Designing a minibinder against a streptococcal autolysin amidase

The starting design is a 69-residue helical minibinder that lays its second and third helices against an autolysin amidase from Streptococcus.

Target sequence: MNGETYYIDTKDISLQQTNAINQYIAETLAYSHSEITDSIEKSFEQSAYKTSDSKPRGIIIHDTGVDDSTIQSEVNYMVQNYDEKGIFVHSFIDDATILRIADENYEAQGAGAKANPYYIQFELTHGTSQDSFAKQLANAAYYTAYILKKYDLPVTLGQENSDGTIWIHEMVSNYLGETDHVDPTDYWSESANDYFGSDYDVEDFVELVQAYYNTL

Starting design: NEETDKLFANPWFRRELLDRFERNVYAGSKKSIEYLIERYARHFEKRHGQPPTPRQREILEELGRRALQ

A model of the two together, with the target as the first chain:
Amino acid sequence: MNGETYYIDTKDISLQQTNAINQYIAETLAYSHSEITDSIEKSFEQSAYKTSDSKPRGIIIHDTGVDDSTIQSEVNYMVQNYDEKGIFVHSFIDDATILRIADENYEAQGAGAKANPYYIQFELTHGTSQDSFAKQLANAAYYTAYILKKYDLPVTLGQENSDGTIWIHEMVSNYLGETDHVDPTDYWSESANDYFGSDYDVEDFVELVQAYYNTL
Amino acid sequence: NEETDKLFANPWFRRELLDRFERNVYAGSKKSIEYLIERYARHFEKRHGQPPTPRQREILEELGRRALQ
């Protein structure tokens, strides 16, 4: 071995990414995504992030925990109940829609006191087919990459020491506390099994986000 | 245990959990409140190594009843 650094073929890198759903998104969907659209709710409280520069340090992925709701029904519920519950997220995403409902420059209230001051948050409604599940992941990864690029953040997985830019609600529960939810882990695992005969976890999602991030 | 009892005593946590149940009711989900309670109890056991205590179970059932109102 002559000690020189070799360029790695992109095919070799893509072969290391063996998740069937990410391959479907790359090959069948050609990394397509929906447009980001806005329906900003003015009644949601606007509080600055508690980071040193008042910008988010990353993003948290949720699922709704509801098998048969729509983005519109979820938005209606959240708005109607905000005065009583104080719960909201920045965006909802499904297979066809990326809808922002709160200004990303201010924190949301979806993941408890340890996370809310630091992260942008969105919720996935539940897909109902192979194609819709894959399109929803594509939209989620595109939106995540868009946010990370917008705020000049790297693509990194959340860590026990609170480092990292990409979180799922389960990791907030496990690593940060003051919330006790497992989303989207079971939704992703069950849907990946049902529609693709495979698994899907947050490490697979980070790889997908990296692909979208590289195109921005 | 004592750490999970503190979680169940937290008003924000109770509100968040009630919200999850109420969202399912609002959406007209075919999943029963009993199913949602059992789903949460399984997730709790996976995270904490043991099922909810009888007292914590009573709180879950109370939140479920509130969600149906």

The binder's second helix runs past target Y77 and K85 and reaches several acidic side chains. Its third helix meets the target loop containing D180, H181 and V182, which the first helix also touches. All structures and shifts in binding described here are computed, and none has been confirmed by measurement. Each trial makes one change to the template, meaning the best binder design so far.

1. What happens with R to L at position 23, in the second helix? Result: Predicted affinity decreases. R23 forms salt bridges with target E74 and E123 and rests against target Y77. The variant cannot be placed reliably, but leucine has no charge to offer that acidic pair, which probably explains the loss.

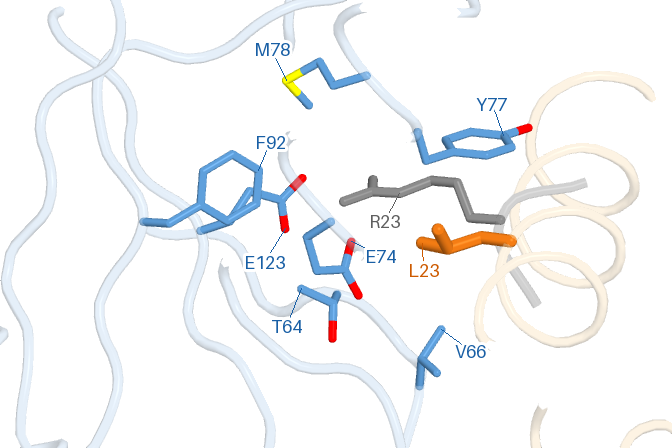
R to L at position 23 near target E74, Y77 and E123, with the old side chain gray, the new one orange and target residues blue. The close-ups each come from a single predicted structure, whose polar contacts are dashed; a bond that most other predictions lack is treated as absent in the text.

2. How does E to N at position 16, in the same helix, fare? Result: The calculation disfavors it. E16 hydrogen-bonds to target T179 and H181. Asparagine is shorter and neutral, so it may fail to reproduce those bonds, although its modelled position is uncertain.

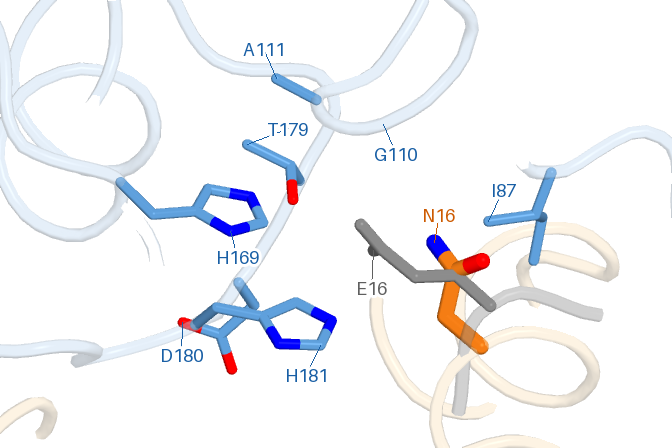
E to N at position 16, with target H169, T179 and H181.

3. What follows from D to E at position 19, midway along the second helix? Result: Predicted affinity is lower. D19 hydrogen-bonds to target Y77, pairs with the charge of target K85 and touches target I87. No dependable pose emerges for the variant. Since glutamate keeps the charge, its extra length is the likely difficulty.

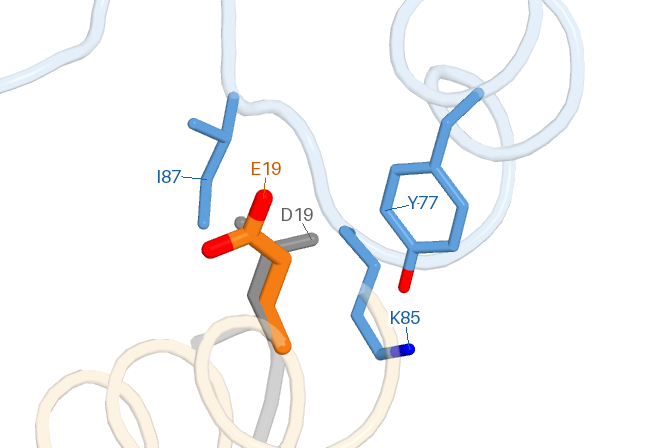
D to E at position 19, with target Y77, K85 and I87.

4. What about D to R at position 19? Result: Predicted affinity decreases sharply. The new contacts are again uncertain, but arginine would put a long, positive side chain where aspartate pairs with target K85. Together, the two substitutions suggest that both size and charge matter here.

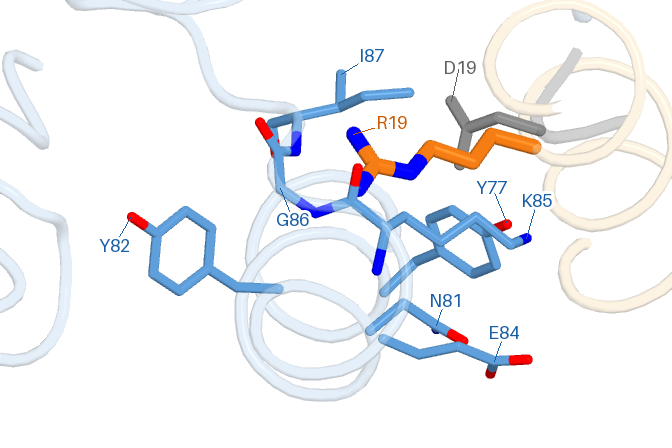
D to R at position 19, with the variant laid onto the earlier pose near target Y77, K85 and I87.

5. How does the calculation treat G to P at position 28, in the loop after the second helix? Result: The change is strongly disfavored. G28 has no lasting target contact and the variant has no trustworthy pose, so contacts do not explain this. The turn may need a backbone shape that glycine allows and proline's ring forbids.

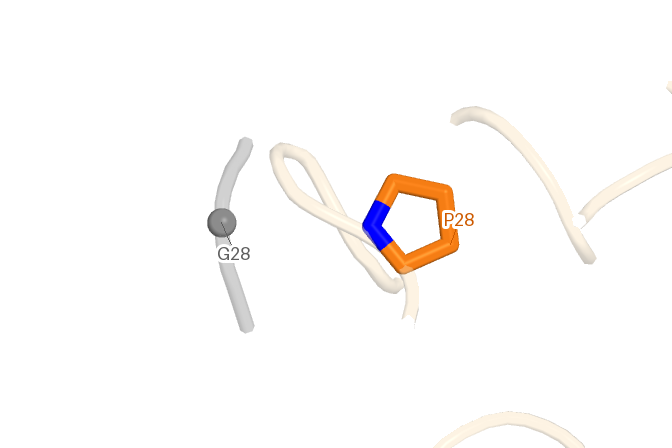
G to P at position 28, laid onto the earlier pose, with no target residue close enough to draw.

6. What is the effect of E to L at position 22, in the second helix? Result: The variant has lower predicted affinity. E22 lies against target Y77 and forms a salt bridge with target K85. Leucine cannot be a polar partner for the lysine, a plausible cost, though the variant's placement is unresolved.

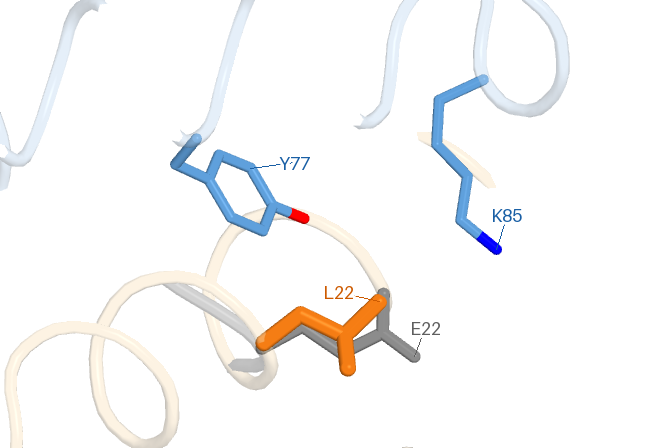
E to L at position 22, with target Y77 and K85.

7. What does H to N at position 43, in the third helix, do? Result: Predicted affinity increases, and the variant becomes the template. Like histidine, asparagine touches target V182 and hydrogen-bonds to target D186. Elsewhere, binder L7 gains packing against target E178 and T179, and binder E16 gains a hydrogen bond to target H169, while binder R39 loses its bond to the backbone of target G65. The smaller side chain may let the binder settle more closely against the target loop.

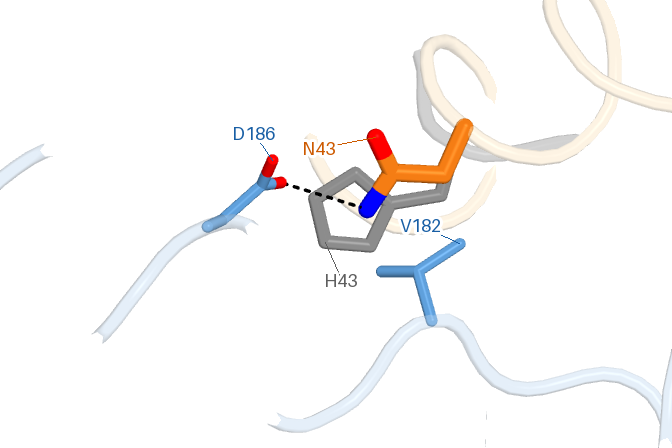
H to N at position 43, with target V182 and D186.

8. How does H to D at position 48, further along the third helix, fare? Result: Predicted affinity is much lower. H48 touches and hydrogen-bonds to target D180, whereas aspartate holds no steady contact, plausibly because the two acids repel. The binder shifts: its N10 now bonds to target D180, but its L7 and W12 lose some of their packing.

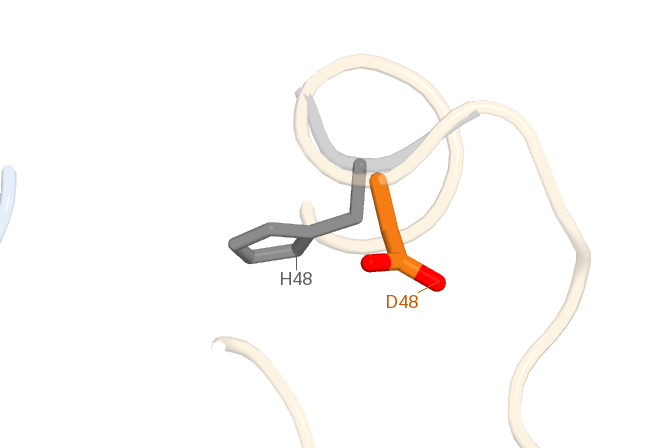
H to D at position 48, with the old binder laid onto the new pose and no target residue close enough to draw.

9. What happens with R to Y at position 15, in the second helix? Result: The calculation disfavors it. Tyrosine keeps arginine's packing and backbone hydrogen bond with target K85 and adds contact with target I87. Binder R20 also gains contacts, but binder E16 loses its bond to target H169, and binder W12 and L18 lose packing. Accommodating the ring may cost its neighbors more than it contributes.

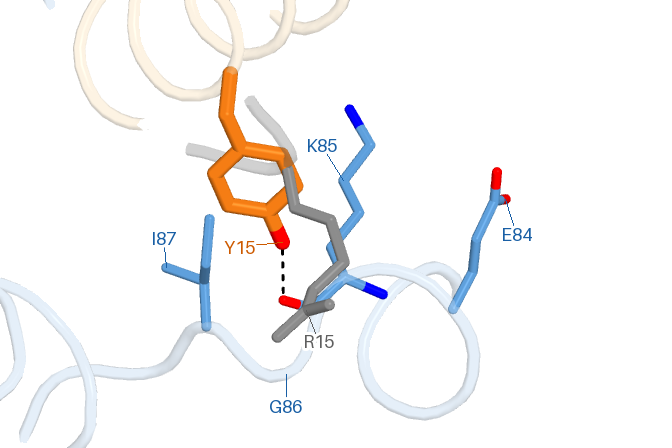
R to Y at position 15, with target K85 and I87.

10. What follows from Y to Q at position 26, late in the second helix? Result: Predicted affinity decreases. Binder Y26 rests against target Y77, while glutamine finds no stable partner. Binder D19 also stops packing against that tyrosine, suggesting that the aromatic contact helps seat this stretch of helix.

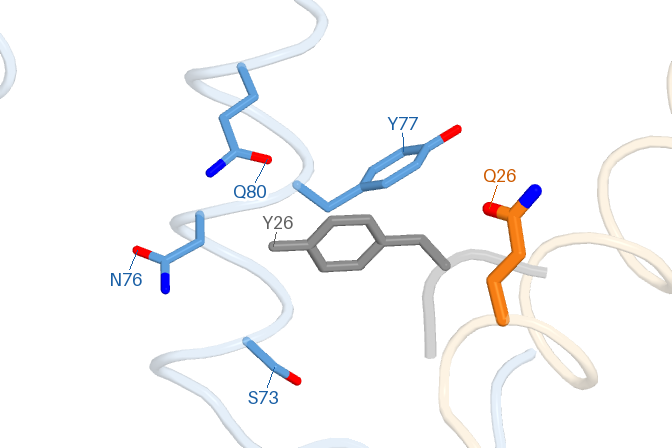
Y to Q at position 26, with target S73, N76, Y77 and Q80.

11. What about Y to T at position 26? Result: There is a large decrease in predicted affinity. Threonine also loses the contact with target Y77, and the binder shifts, gaining contacts at target G65 and D67 but giving up packing at target G110, E178 and T179. Its short reach and branched shape, which suits helices poorly, may explain why it costs more than glutamine.

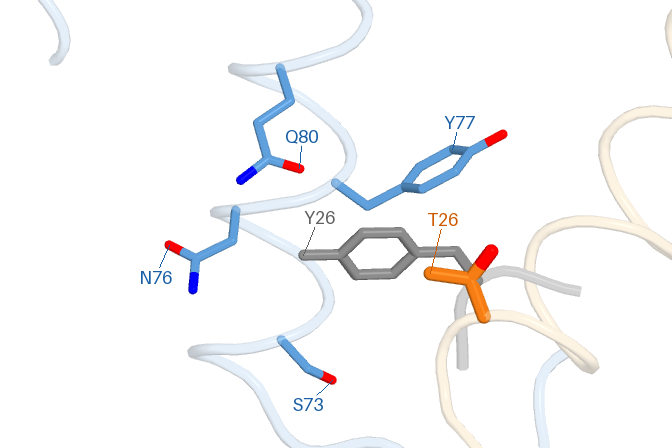
Y to T at position 26, with target S73, N76, Y77 and Q80.

12. How does the calculation treat N to H at position 24, in the second helix? Result: The change is disfavored. N24 hydrogen-bonds to the backbone of target G65, whereas histidine only grazes target V66. Binder R23 gains a backbone bond to target T64, but binder R15 loses hold of target K85. The ring probably cannot match the amide's bonding geometry.

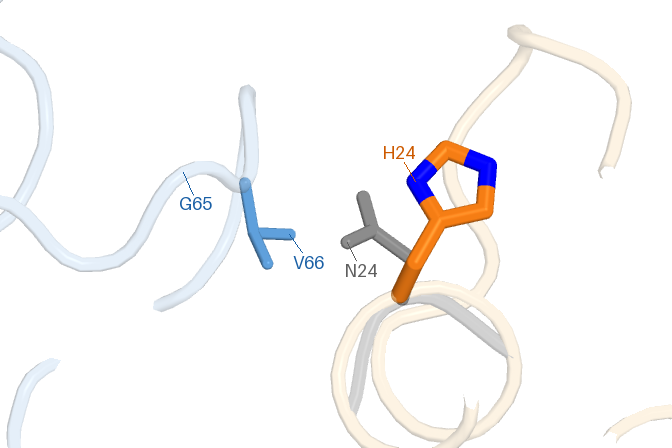
N to H at position 24, with target G65 and V66.

13. What does E to D at position 16 do? Result: Predicted affinity is far lower. In this template, E16 hydrogen-bonds to target H169, T179 and H181, while aspartate merely brushes the last of these. Binder L7 and L18 also lose packing, despite gains elsewhere. The charge is unchanged and the similarly short asparagine is disfavored too, so reach appears to be what matters.

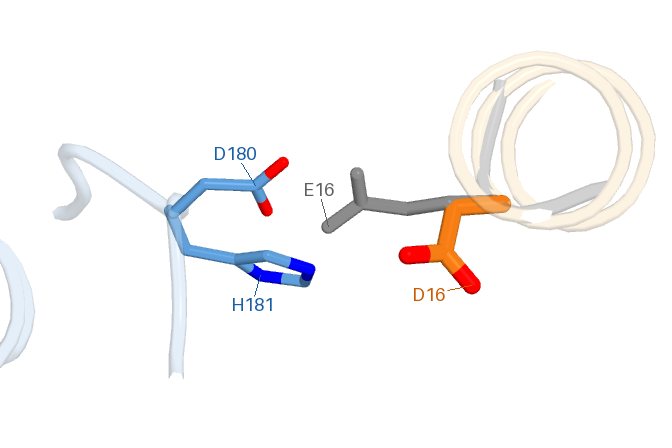
E to D at position 16, with the old binder laid onto the new pose near target D180 and H181.

14. What is the effect of F to L at position 44, in the third helix? Result: Predicted affinity decreases. F44 makes only glancing contact with target D180, and leucine makes none that persists. Binder L7 and W12 both lose some packing, so the phenylalanine may act indirectly by supporting the arrangement of the helices.

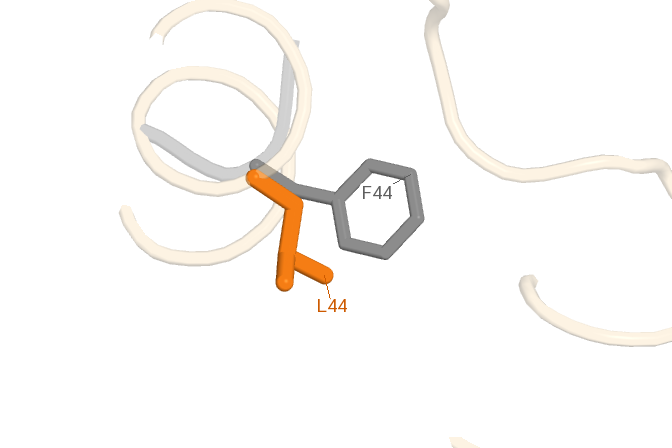
F to L at position 44, with the old binder laid onto the new pose and no target residue close enough to draw.

15. How does R to A at position 42, also in the third helix, fare? Result: The calculation strongly favors it, and A42 joins N43 in the template. Neither arginine nor alanine steadily touches the target, so the contacts leave the gain unexplained. Alanine's preference for helices, or less crowding of positive charge within the binder, might contribute.

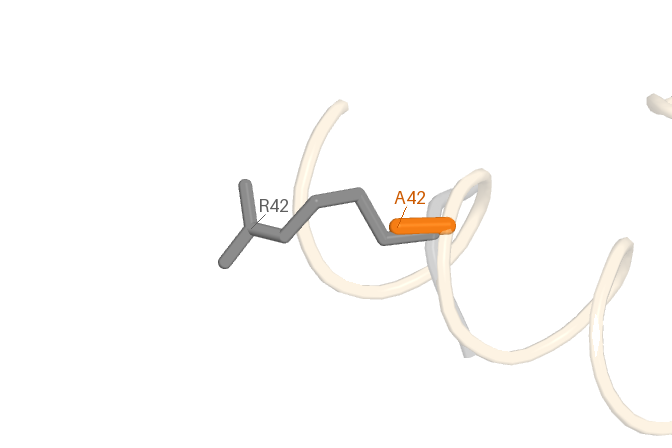
R to A at position 42, with no target residue close enough to draw.

16. What happens with E to Q at position 22? Result: Predicted affinity is about the same, and the template keeps E22. Glutamine still lies against target Y77 and replaces the salt bridge to target K85 with a hydrogen bond, while binder F13 gains contact with target T179. Set beside the leucine trial, this suggests that a polar partner for the lysine matters more than a full charge.

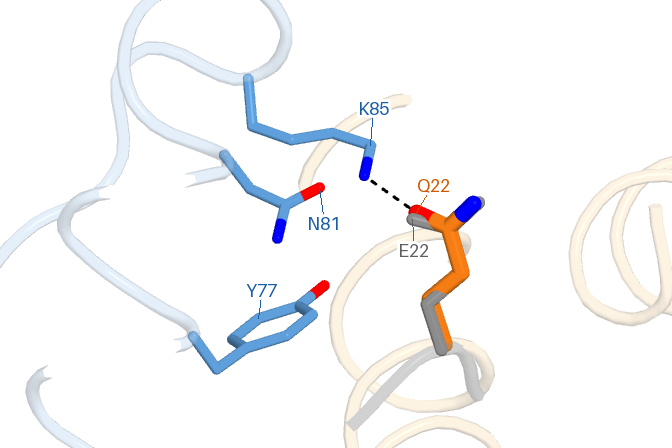
E to Q at position 22, with target Y77, N81 and K85.

17. What follows from W to Y at position 12, early in the second helix? Result: Predicted affinity decreases steeply. W12 spreads across target I87, Q109, G110 and G112, whereas tyrosine keeps no steady contact. Glycines leave the target backbone exposed, and tryptophan's broad double ring probably covers that surface in a way a single ring cannot.

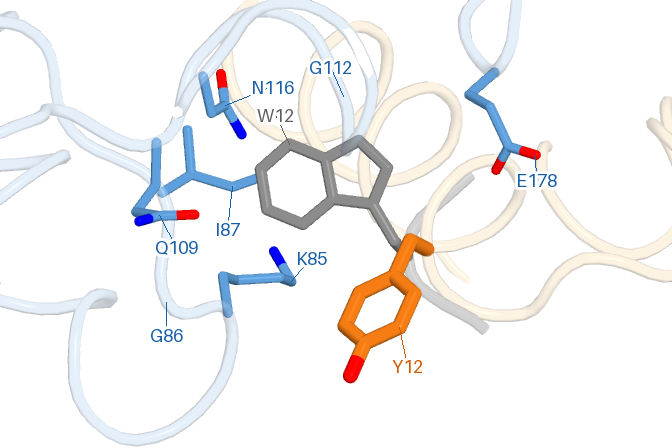
W to Y at position 12, with target I87, Q109 and G112.

The best design overall carries H to N at position 43 and R to A at position 42. Its predicted affinity is much higher than that of the starting design, and its interface is modelled with confidence.

Final design: NEETDKLFANPWFRRELLDRFERNVYAGSKKSIEYLIERYAANFEKRHGQPPTPRQREILEELGRRALQ

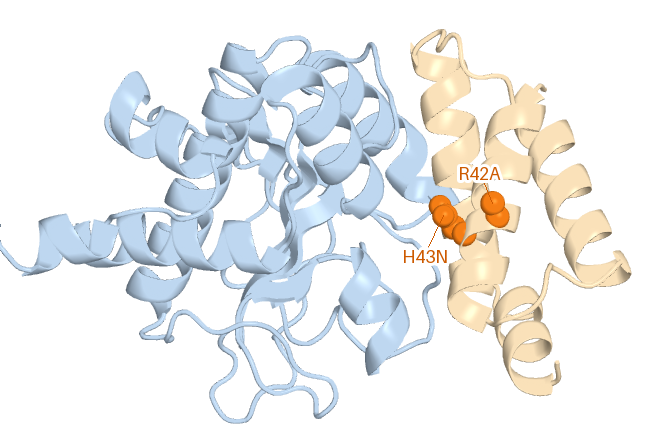
The final complex, with the target pale blue, the binder pale orange and the side chains that differ from the start as orange spheres.

The predictions favor a binder whose second helix matches this target in both reach and chemistry. That means tryptophan at position 12 for the glycine-rich patch, glutamate at 16 to reach target H169 and T179, and arginine at 23 for target E74 and E123. Around target Y77 and K85, they favor arginine at binder position 15, a short aspartate at 19, glutamate or glutamine at 22, and tyrosine at 26. Asparagine at 24 suits the backbone of target G65.

On the third helix, binder Y40, R47 and H48 gather around target D180, although only H48 is tested here. The calculation prefers a small amide at position 43 beside target D186, along with alanine at 42 and phenylalanine at 44, which make little or no direct contact. The changes it counts most heavily against a binder are aspartate at 16 or 48, arginine at 19, tyrosine at 12, threonine at 26, and proline in place of the loop glycine at 28.